# Mutating a nanobody against PTS sugar transporter subunit IIB

The target is PTS sugar transporter subunit IIB from Bacillales: MKTILVVCSSGLGTSLMIRLHLTSILQEIGLKAHVEQSDSSSIDLYNADLIIGARQIVAALDIAPDIERIALDSLTDKEHLRERLLASSWFQQGMGNGVDNP

The starting nanobody, numbered sequentially along its chain like the target: QVQLVESGGGVVQAGGSLRLSCAASGSTFRAYVMAWYRQAPGNVRRLVAAISRSGDAINYEDSVRGRFTISRDNAENTVSLQMNSLKPEDTAIYYCNVFARDLSTGKYDNSWGQGTQVTVSS

Here is the predicted structure of the unmutated complex.
């Protein structure tokens, strides 16, 4: 099961909104993943397959370049998150590679 | 369900260019992602390029980055792939893919075209 890490700055609560939207979108598309939350200093404690957060936070992370990052320009716009998630390499390689009709 | 019509494949010499096009039609839908995949003989179908509805999120396979350009026209529900500096290893069947949401039911639809052959001769 894949791990998605929501990275936030402390004290805002916007990470909850992102996690709620993300969980809803994953349910809509029928995809299961572990959704975790971290501040930028603790990212190494997780084996993330995908990192999601505000553009300025995600762009500044010092992490392995092969871990995909989704930069958000709006933290409260669910359609923005959906659009970025569905266009990600993570989603495309997991769902678009021969996902069949049931 | 979304129907896809591909065009633009063919035979070209190495170093040449081709432009693939794919038009999506159907009942009321929102195409969140339009993409091109390819399948070379004996291999699995692999992503070549994908583009988000806004055009702000674009993914390319590493081997085509800088040579191929994906674009979409939301008014026409079309996606195109401009393929420059073609190499023999680009030879494959190219498939259009659209991941869309049916606006009347809220359900997602992952649609594929029939494929168009691209052959790059040395």
């Amino acid at each position: 099961m894949k791990t998605i890490l929501v990275v936030c700055s402390s004290g805002l609560g916007t990470s909850l909104m992102i996690r709620l939207h993300l969980t809803s979108i994953l349910q809509e598309i029928g995809l299961k993943a572990h959704v975790e939350q971290s501040d930028s200093s603790s990212i190494d404690l997780y084996n993330a397959d995908l990192i999601i957060g505000a553009r300025q936070i995600v762009a500044a992370l010092d992490i392995a370049p092969d871990i995909e990052r989704i930069a958000l320009d709006s933290l409260t716009d669910k359609e923005h998150l959906r659009e970025r998630l569905l266009a990600s390499s993570w989603f495309q390689q997991g769902m678009g590679n021969g996902v069949d009709n049931p | 369900q979304v129907q896809l019509v591909e065009s633009g494949g063919g035979v070209v010499q190495a170093g040449g260019s081709l432009r693939l096009s794919c038009a999506a039609s159907g009942s009321t839908f929102r195409a969140y992602v339009m993409a091109w995949y390819r399948q070379a003989p004996g291999n699995v179908r692999r992503l070549v390029a994908a583009i988000s509805r806004s055009g702000d999120a674009i993914n390319y396979e590493d081997s085509v980055r800088g040579r191929f350009t994906i674009s979409r026209d939301n008014a026409e529900n079309t996606v195109s792939l401009q393929m420059n500096s073609l190499k023999p290893e680009d030879t494959a069947i190219y498939y259009c893919n659209v991941f869309a949401r049916d606006l009347s039911t809220g359900k997602y639809d992952n649609s594929w075209g029939q494929g168009t052959q691209v052959t790059v001769s040395s």

Every structure and effect described here comes from a computed prediction of the interface, not from measurement.

## Round 1: p.Arg101Gln

The binder's Arg101, in CDR3, lies near the similarly charged target Arg82. What happens when glutamine removes that charge?

Prediction: The variant scores far below the starting design, which remains the running best. No reliable binding pose emerges. Relieving repulsion might be expected to help, so the contacts do not explain this result.

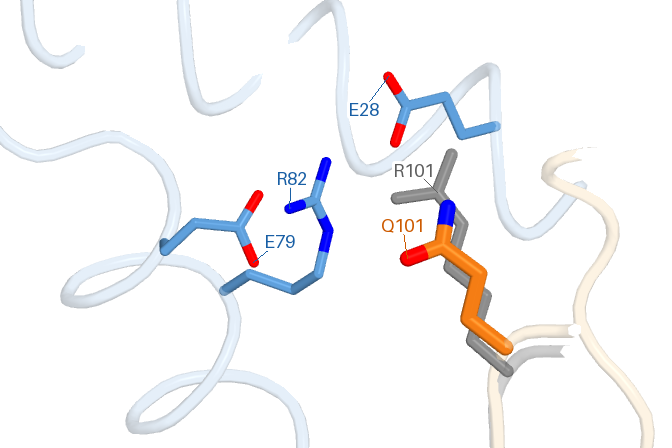
Close-up of p.Arg101Gln with target Glu28, Glu79 and Arg82, showing the old side chain in gray, the new one in orange and target residues in blue. Only one of the repeated predictions is pictured each time, with dashes for its possible hydrogen bonds; the text counts only contacts that most of the models share.

## Round 2: p.Ser54Tyr/p.Tyr108Glu

In the binder, CDR2's Ser54 hydrogen-bonds to target Glu83 through both backbone and side chain. CDR3's Tyr108 hydrogen-bonds to target Glu28 and Arg82 and rests against Glu28 and Ile29. How do tyrosine at 54 and glutamate at 108 compare?

Prediction: The modelled interaction gets much weaker, the pose is uncertain, and both mutations are dropped. Tyrosine may be too long for serine's bond, while glutamate may be repelled by target Glu28.

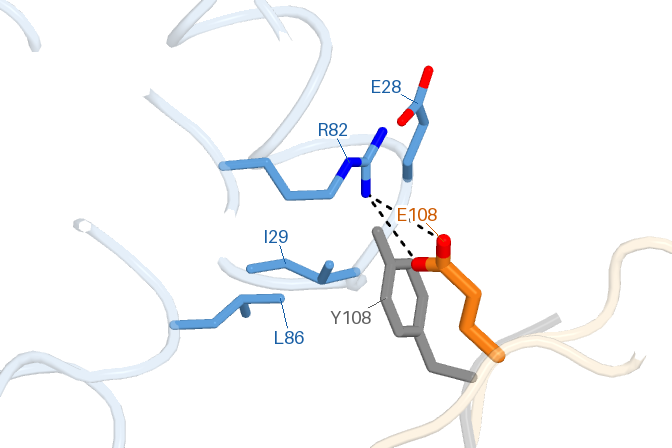
Close-up of p.Tyr108Glu with target Glu28, Ile29, Arg82 and Leu86.

## Round 3: p.Ser52Tyr/p.Ala57Pro

The binder's Ser52 sits against target Glu83, and Ala57, also in CDR2, grazes target Arg84 and Ala87. What do an aromatic ring and a proline do here?

Prediction: This pair ranks far worse than the running best and is discarded. Its placement is unresolved. Tyrosine could crowd the target helix, or proline could distort the loop.

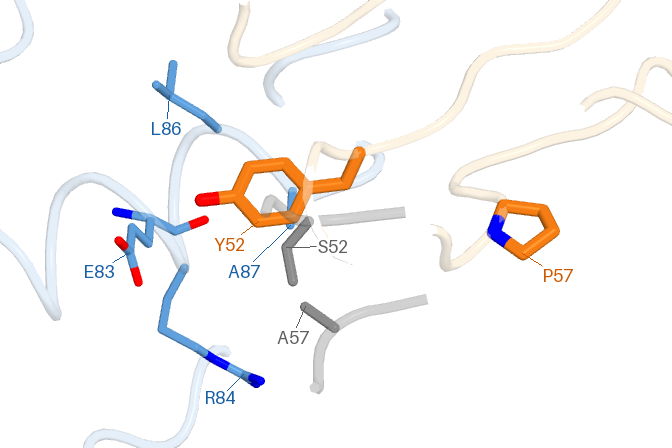
Close-up of p.Ser52Tyr/p.Ala57Pro with target Glu83, Arg84, Leu86 and Ala87.

## Round 4: p.Arg30Lys/p.Ser52Arg

The binder's Arg30, in CDR1, only brushes target Glu79, while Ser52 lies against target Glu83. How do lysine and arginine fare beside these acids?

Prediction: Scoring far below the running best, with no dependable pose, the variant is set aside. The charges are complementary, but arginine may need more room than position 52 offers. Lysine's share is unknown.

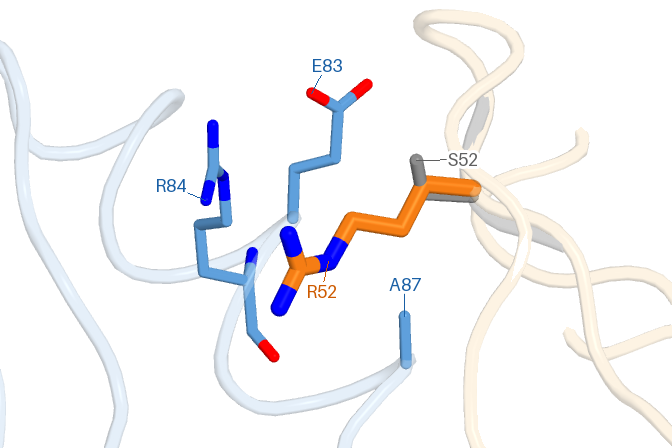
Close-up of p.Ser52Arg, overlaid on the earlier design's pose, with target Glu83, Arg84 and Ala87.

## Round 5: p.Arg53Gln/p.Asn59Tyr

In the binder's CDR2, Arg53 makes slight contact with target Glu83. Asn59 hydrogen-bonds to the backbone of target Ala87 and leans on Ser89. What follows from glutamine at 53 and tyrosine at 59?

Prediction: The modelled interaction weakens sharply, and neither mutation is kept. With no clear pose to inspect, losing asparagine's bond to the target backbone is only a plausible cause.

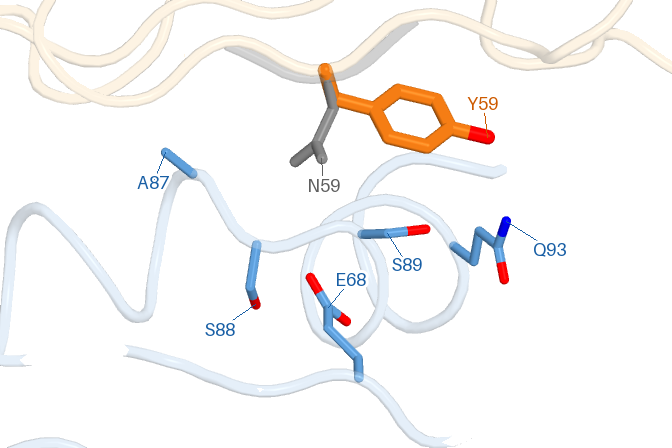
Close-up of p.Asn59Tyr, overlaid on the earlier design's pose, with target Glu68, Ala87, Ser88, Ser89 and Gln93.

## Round 6: p.Ser52Val

Here the binder's Ser52, against target Glu83, changes alone. How does a small, branched hydrophobe compare with serine?

Prediction: Valine ranks far worse, so serine stays. The complex has no convincing arrangement. This isolated change suggests that position 52 needs a very small side chain, a hydroxyl beside the target's acid, or both.

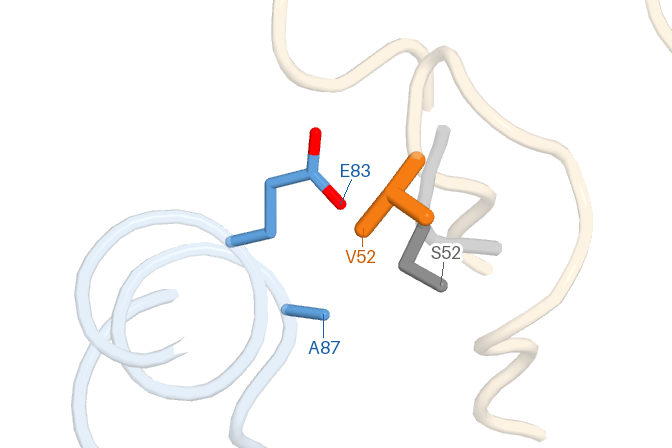
Close-up of p.Ser52Val with target Glu83 and Ala87.

## Round 7: p.Tyr32Ser/p.Ser52Thr

The binder's Tyr32, in CDR1, hydrogen-bonds to target Glu79 and covers Glu79, Arg82 and Leu86. Ser52 meets target Glu83. What if both change size but keep a hydroxyl?

Prediction: The variant scores plainly below the running best and is not retained. Its pose is doubtful. Serine probably cannot cover what the ring did, and threonine's extra methyl may crowd position 52.

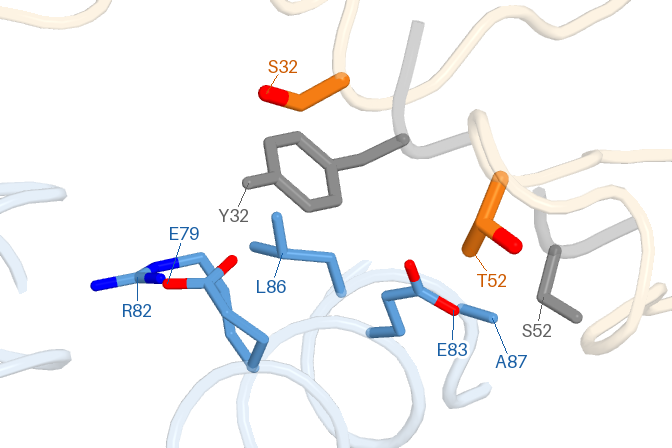
Close-up of p.Tyr32Ser/p.Ser52Thr with target Glu79, Arg82, Glu83, Leu86 and Ala87.

## Round 8: p.Phe99Gly

The binder's Phe99, in CDR3, nestles against target Ile29, Leu86 and Phe91. What does removing its side chain do?

Prediction: The modelled interaction becomes far weaker, and phenylalanine stays. No trustworthy pose is found. Glycine presumably leaves this hydrophobic patch uncovered and may also loosen the loop.

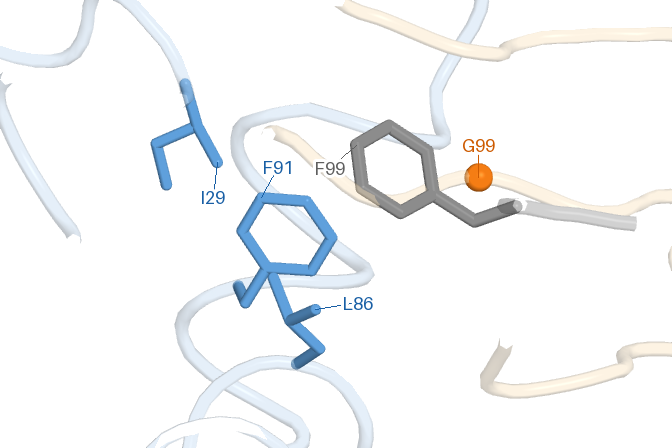
Close-up of p.Phe99Gly, overlaid on the earlier design's pose, with target Ile29, Leu86 and Phe91.

## Round 9: p.Arg53Thr/p.Ala57Trp

Both binder positions are peripheral: Arg53 skims target Glu83, and Ala57 skims target Arg84 and Ala87. How does shrinking one and enlarging the other turn out?

Prediction: The pair ranks worse and is left behind. Its position on the target is uncertain. Tryptophan may be too bulky, but such light original contacts explain little.

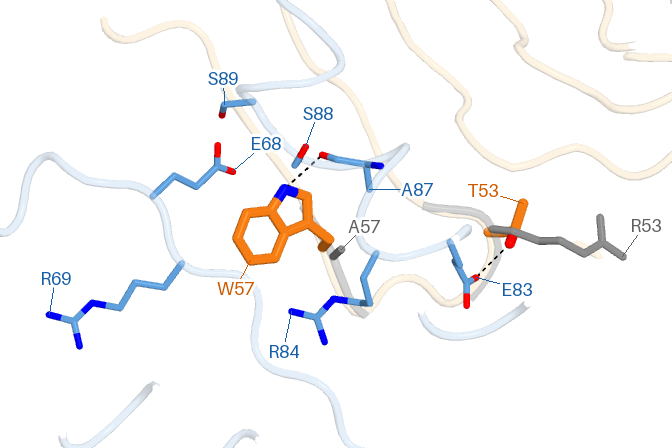
Close-up of p.Arg53Thr/p.Ala57Trp with target Glu68, Arg69, Glu83, Arg84, Ala87, Ser88 and Ser89.

## Round 10: p.Asn97Gly/p.Asn110His

In the binder's CDR3, Asn97 hardly reaches target Gln92, and Asn110 hardly reaches target Met95. What do glycine and histidine make of these positions?

Prediction: They score far below the running best, lack a settled pose, and are dropped. The contacts do not account for so large a loss, though the asparagines might support the loop's shape.

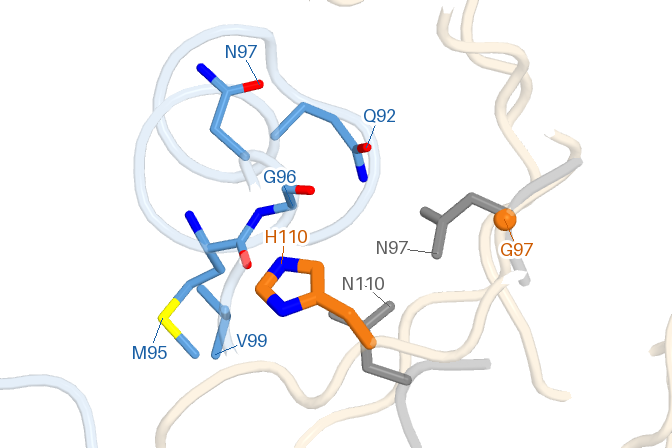
Close-up of p.Asn97Gly/p.Asn110His, overlaid on the earlier design's pose, with target Gln92, Met95, Gly96, Asn97 and Val99.

## Round 11: p.Asn59Phe/p.Arg101Asp

The binder's Asn59 bonds to the backbone of target Ala87 and touches Ser89, while Arg101 lies near target Arg82. What comes of a ring at 59 and a reversed charge at 101?

Prediction: A much weaker modelled interaction leaves the running best unchanged. The pose is undetermined. Phenylalanine cannot make asparagine's hydrogen bond, and round 1 suggests that losing Arg101 could be costly by itself.

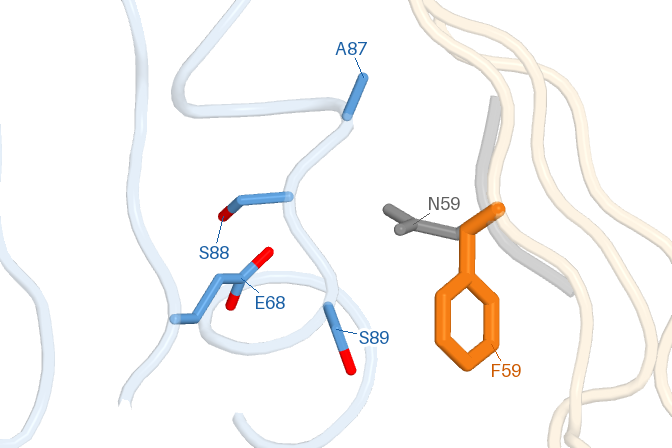
Close-up of p.Asn59Phe, overlaid on the earlier design's pose, with target Glu68, Ala87, Ser88 and Ser89.

## Round 12: p.Val33Ile/p.Ser52Phe

The binder's Val33, in CDR1, contacts target Leu86 and Ala87, and Ser52 contacts target Glu83. What is the effect of more hydrophobic bulk at both?

Prediction: The variant ranks far worse, cannot be placed reliably, and is discarded. Phenylalanine fits the pattern of larger residues faring poorly at 52, but isoleucine's effect cannot be separated.

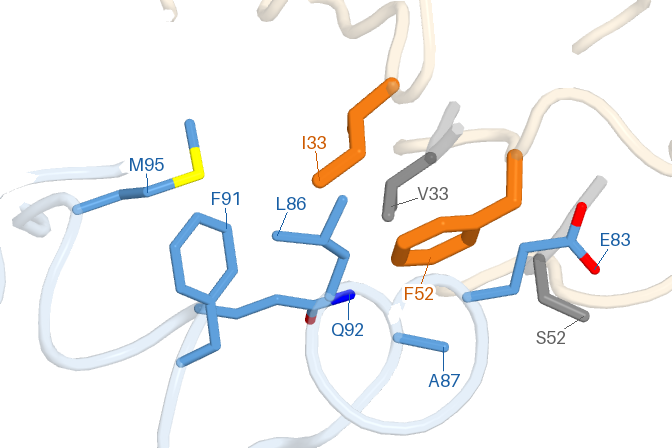
Close-up of p.Val33Ile/p.Ser52Phe with target Glu83, Leu86, Ala87, Phe91, Gln92 and Met95.

## Round 13: p.Tyr32Phe/p.Tyr108Ala

The binder's Tyr32 bonds to target Glu79 and lies over Arg82 and Leu86. Tyr108 bonds to target Glu28 and Arg82 and touches Ile29. What if the first loses its hydroxyl and the second its whole ring?

Prediction: The result scores far below the running best, so both tyrosines remain. No firm pose appears. Lost packing at 108 is a likely contributor, although both mutations remove hydrogen-bonding groups.

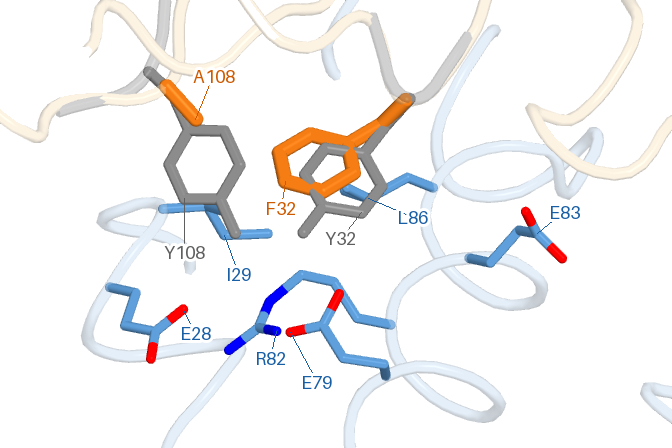
Close-up of p.Tyr32Phe/p.Tyr108Ala, overlaid on the earlier design's pose, with target Glu28, Ile29, Glu79, Arg82, Glu83 and Leu86.

## Round 14: p.Phe99Val

The binder's Phe99 spans target Ile29, Leu86 and Phe91. How does a smaller hydrophobe serve?

Prediction: With valine the modelled interaction gets far weaker, and the mutation is dropped. The pose is unreliable. Valine is probably too short to bridge the patch.

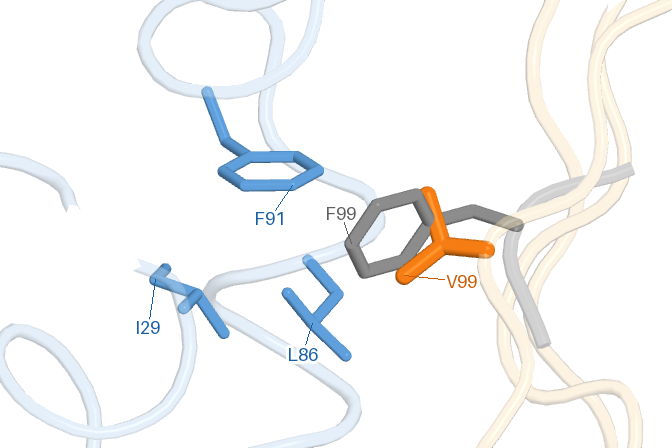
Close-up of p.Phe99Val with target Ile29, Leu86 and Phe91.

## Round 15: p.Phe99Trp

What about a larger aromatic in place of the binder's Phe99, facing the same target Ile29, Leu86 and Phe91?

Prediction: Tryptophan ranks far worse and is not kept. It gives no credible pose. Since both smaller and larger residues lose, the patch appears to select for shape as well as hydrophobicity.

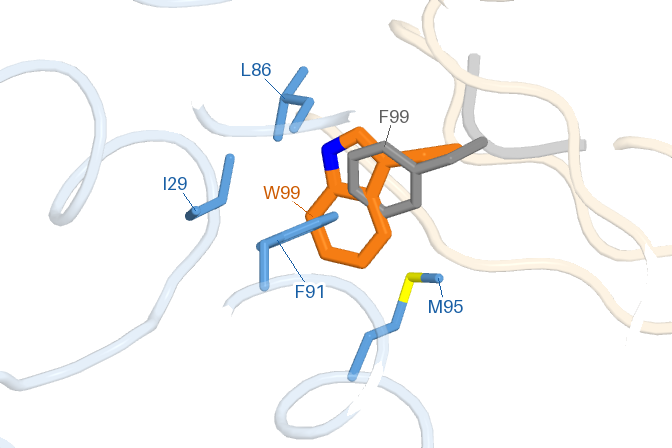
Close-up of p.Phe99Trp with target Ile29, Leu86, Phe91 and Met95.

## Round 16: p.Arg53Glu/p.Asp109Tyr

The binder's Arg53 lightly touches target Glu83, and Asp109, in CDR3, has no consistent target contact. How do glutamate and tyrosine fare in their places?

Prediction: The variant scores plainly above the running best and replaces it, carrying both mutations forward. Glu53 lies near the like-charged target Glu83, and Tyr109 makes no consistent contact, so neither explains the gain directly.

Elsewhere, binder Ser52 gains a hydrogen bond to target Glu83, and binder Ala57 settles against target Arg84. Binder Tyr32 loses its bond to target Glu79, while binder Arg101 is no longer close to target Arg82. A shift in how the loops sit may be responsible, but neither mutation can be credited alone.

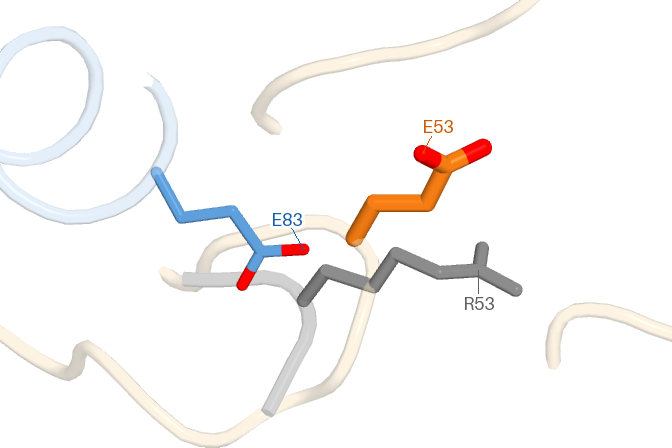
Close-up of p.Arg53Glu with target Glu83.

## Round 17: p.Asn59Ile/p.Asn110Trp

In the new running best, binder Asn59 hydrogen-bonds to target Ser89 and the backbone of Ala87. Binder Asn110 grazes target Met95. What happens when both become hydrophobic?

Prediction: The modelled interaction weakens greatly, the pose is unclear, and the pair is dropped. Isoleucine cannot supply asparagine's hydrogen bonds, though tryptophan's bulk could also contribute.

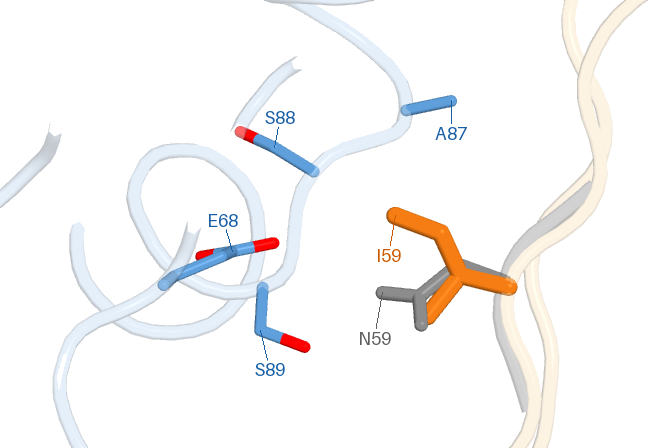
Close-up of p.Asn59Ile, overlaid on the earlier design's pose, with target Glu68, Ala87, Ser88 and Ser89.

## Round 18: p.Val33Thr

The binder's Val33 now rests on target Leu86. What does exchanging one of its methyl groups for a hydroxyl do?

Prediction: Threonine ranks far better and joins the running best. It keeps the contact with target Leu86 and adds a hydrogen bond to target Gln92. Its valine-like shape probably preserves the fit while satisfying a polar neighbour.

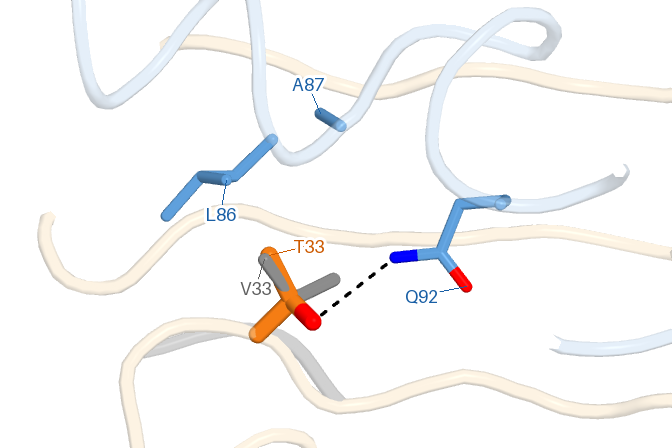
Close-up of p.Val33Thr with target Leu86, Ala87 and Gln92.

## Round 19: p.Phe99Met

The binder's Phe99 now contacts target Ile29, Leu86, Phe91 and Met95. How does flexible methionine compare?

Prediction: It scores far below the running best, so phenylalanine stays. Met99 still reaches target Ile29 and Phe91, but loses Leu86 and Met95. Also gone are binder Arg30's salt bridge with target Glu79, binder Thr33's bond to target Gln92, and binder Trp112's contact with target Gly96. The flat ring seems to steady the wider interface.

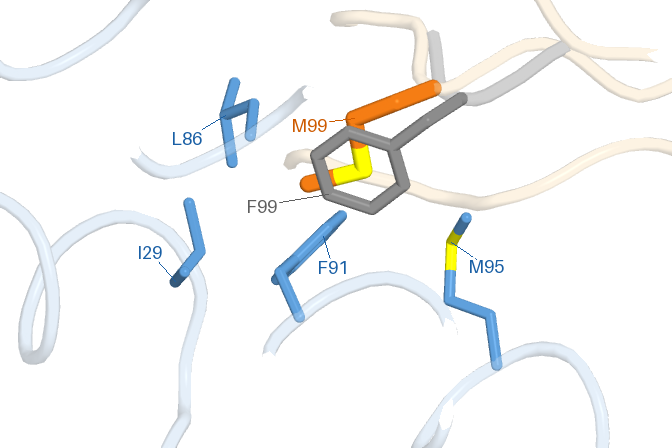
Close-up of p.Phe99Met with target Ile29, Leu86, Phe91 and Met95.

## The resulting design

The overall best comes from round 18 and carries p.Val33Thr/p.Arg53Glu/p.Asp109Tyr. It ranks far better than the start, and its interface is predicted with confidence.

Its sequence is: QVQLVESGGGVVQAGGSLRLSCAASGSTFRAYTMAWYRQAPGNVRRLVAAISESGDAINYEDSVRGRFTISRDNAENTVSLQMNSLKPEDTAIYYCNVFARDLSTGKYYNSWGQGTQVTVSS

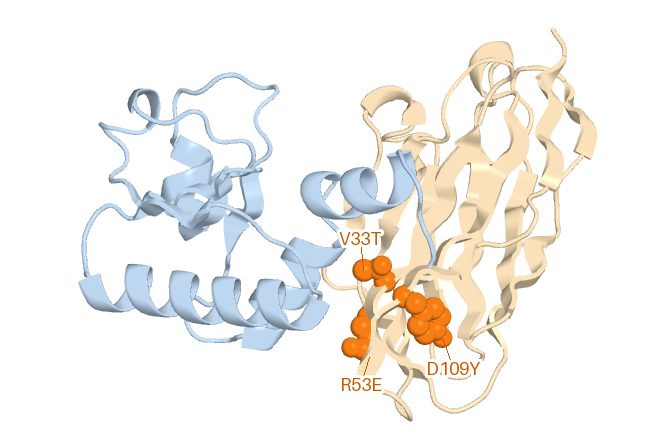
The whole final complex, with the target in pale blue, the binder in pale orange and the side chains that differ from the start as orange spheres.

## What this target wants from a binder

The predictions favor phenylalanine at binder position 99, filling the hydrophobic patch of target Ile29, Leu86, Phe91 and Met95. Nearby, binder Tyr32 covers target Arg82 and Leu86, and binder Tyr108 covers target Glu28 and Ile29. Both rings appear worth keeping, though neither was changed alone.

Around this core, the predictions favor compact hydrogen-bonding side chains. Binder Thr33, the clearest single gain, joins framework Tyr37 in bonding to target Gln92. Binder Ser52 and Ser54 bond to target Glu83, and binder Asn59 to target Ser89 and the Ala87 backbone. At the edge, binder Arg30 pairs with target Glu79. Binder Glu53 and Tyr109 are supported only as a pair.

The changes to avoid are smaller, larger or more flexible residues at 99, anything bulkier than serine at 52, and probably hydrophobic replacements at 59. Nearby charge alone is a poor guide: replacing binder Arg101 weakens the modelled interaction, while Glu53 is tolerated beside a target acid.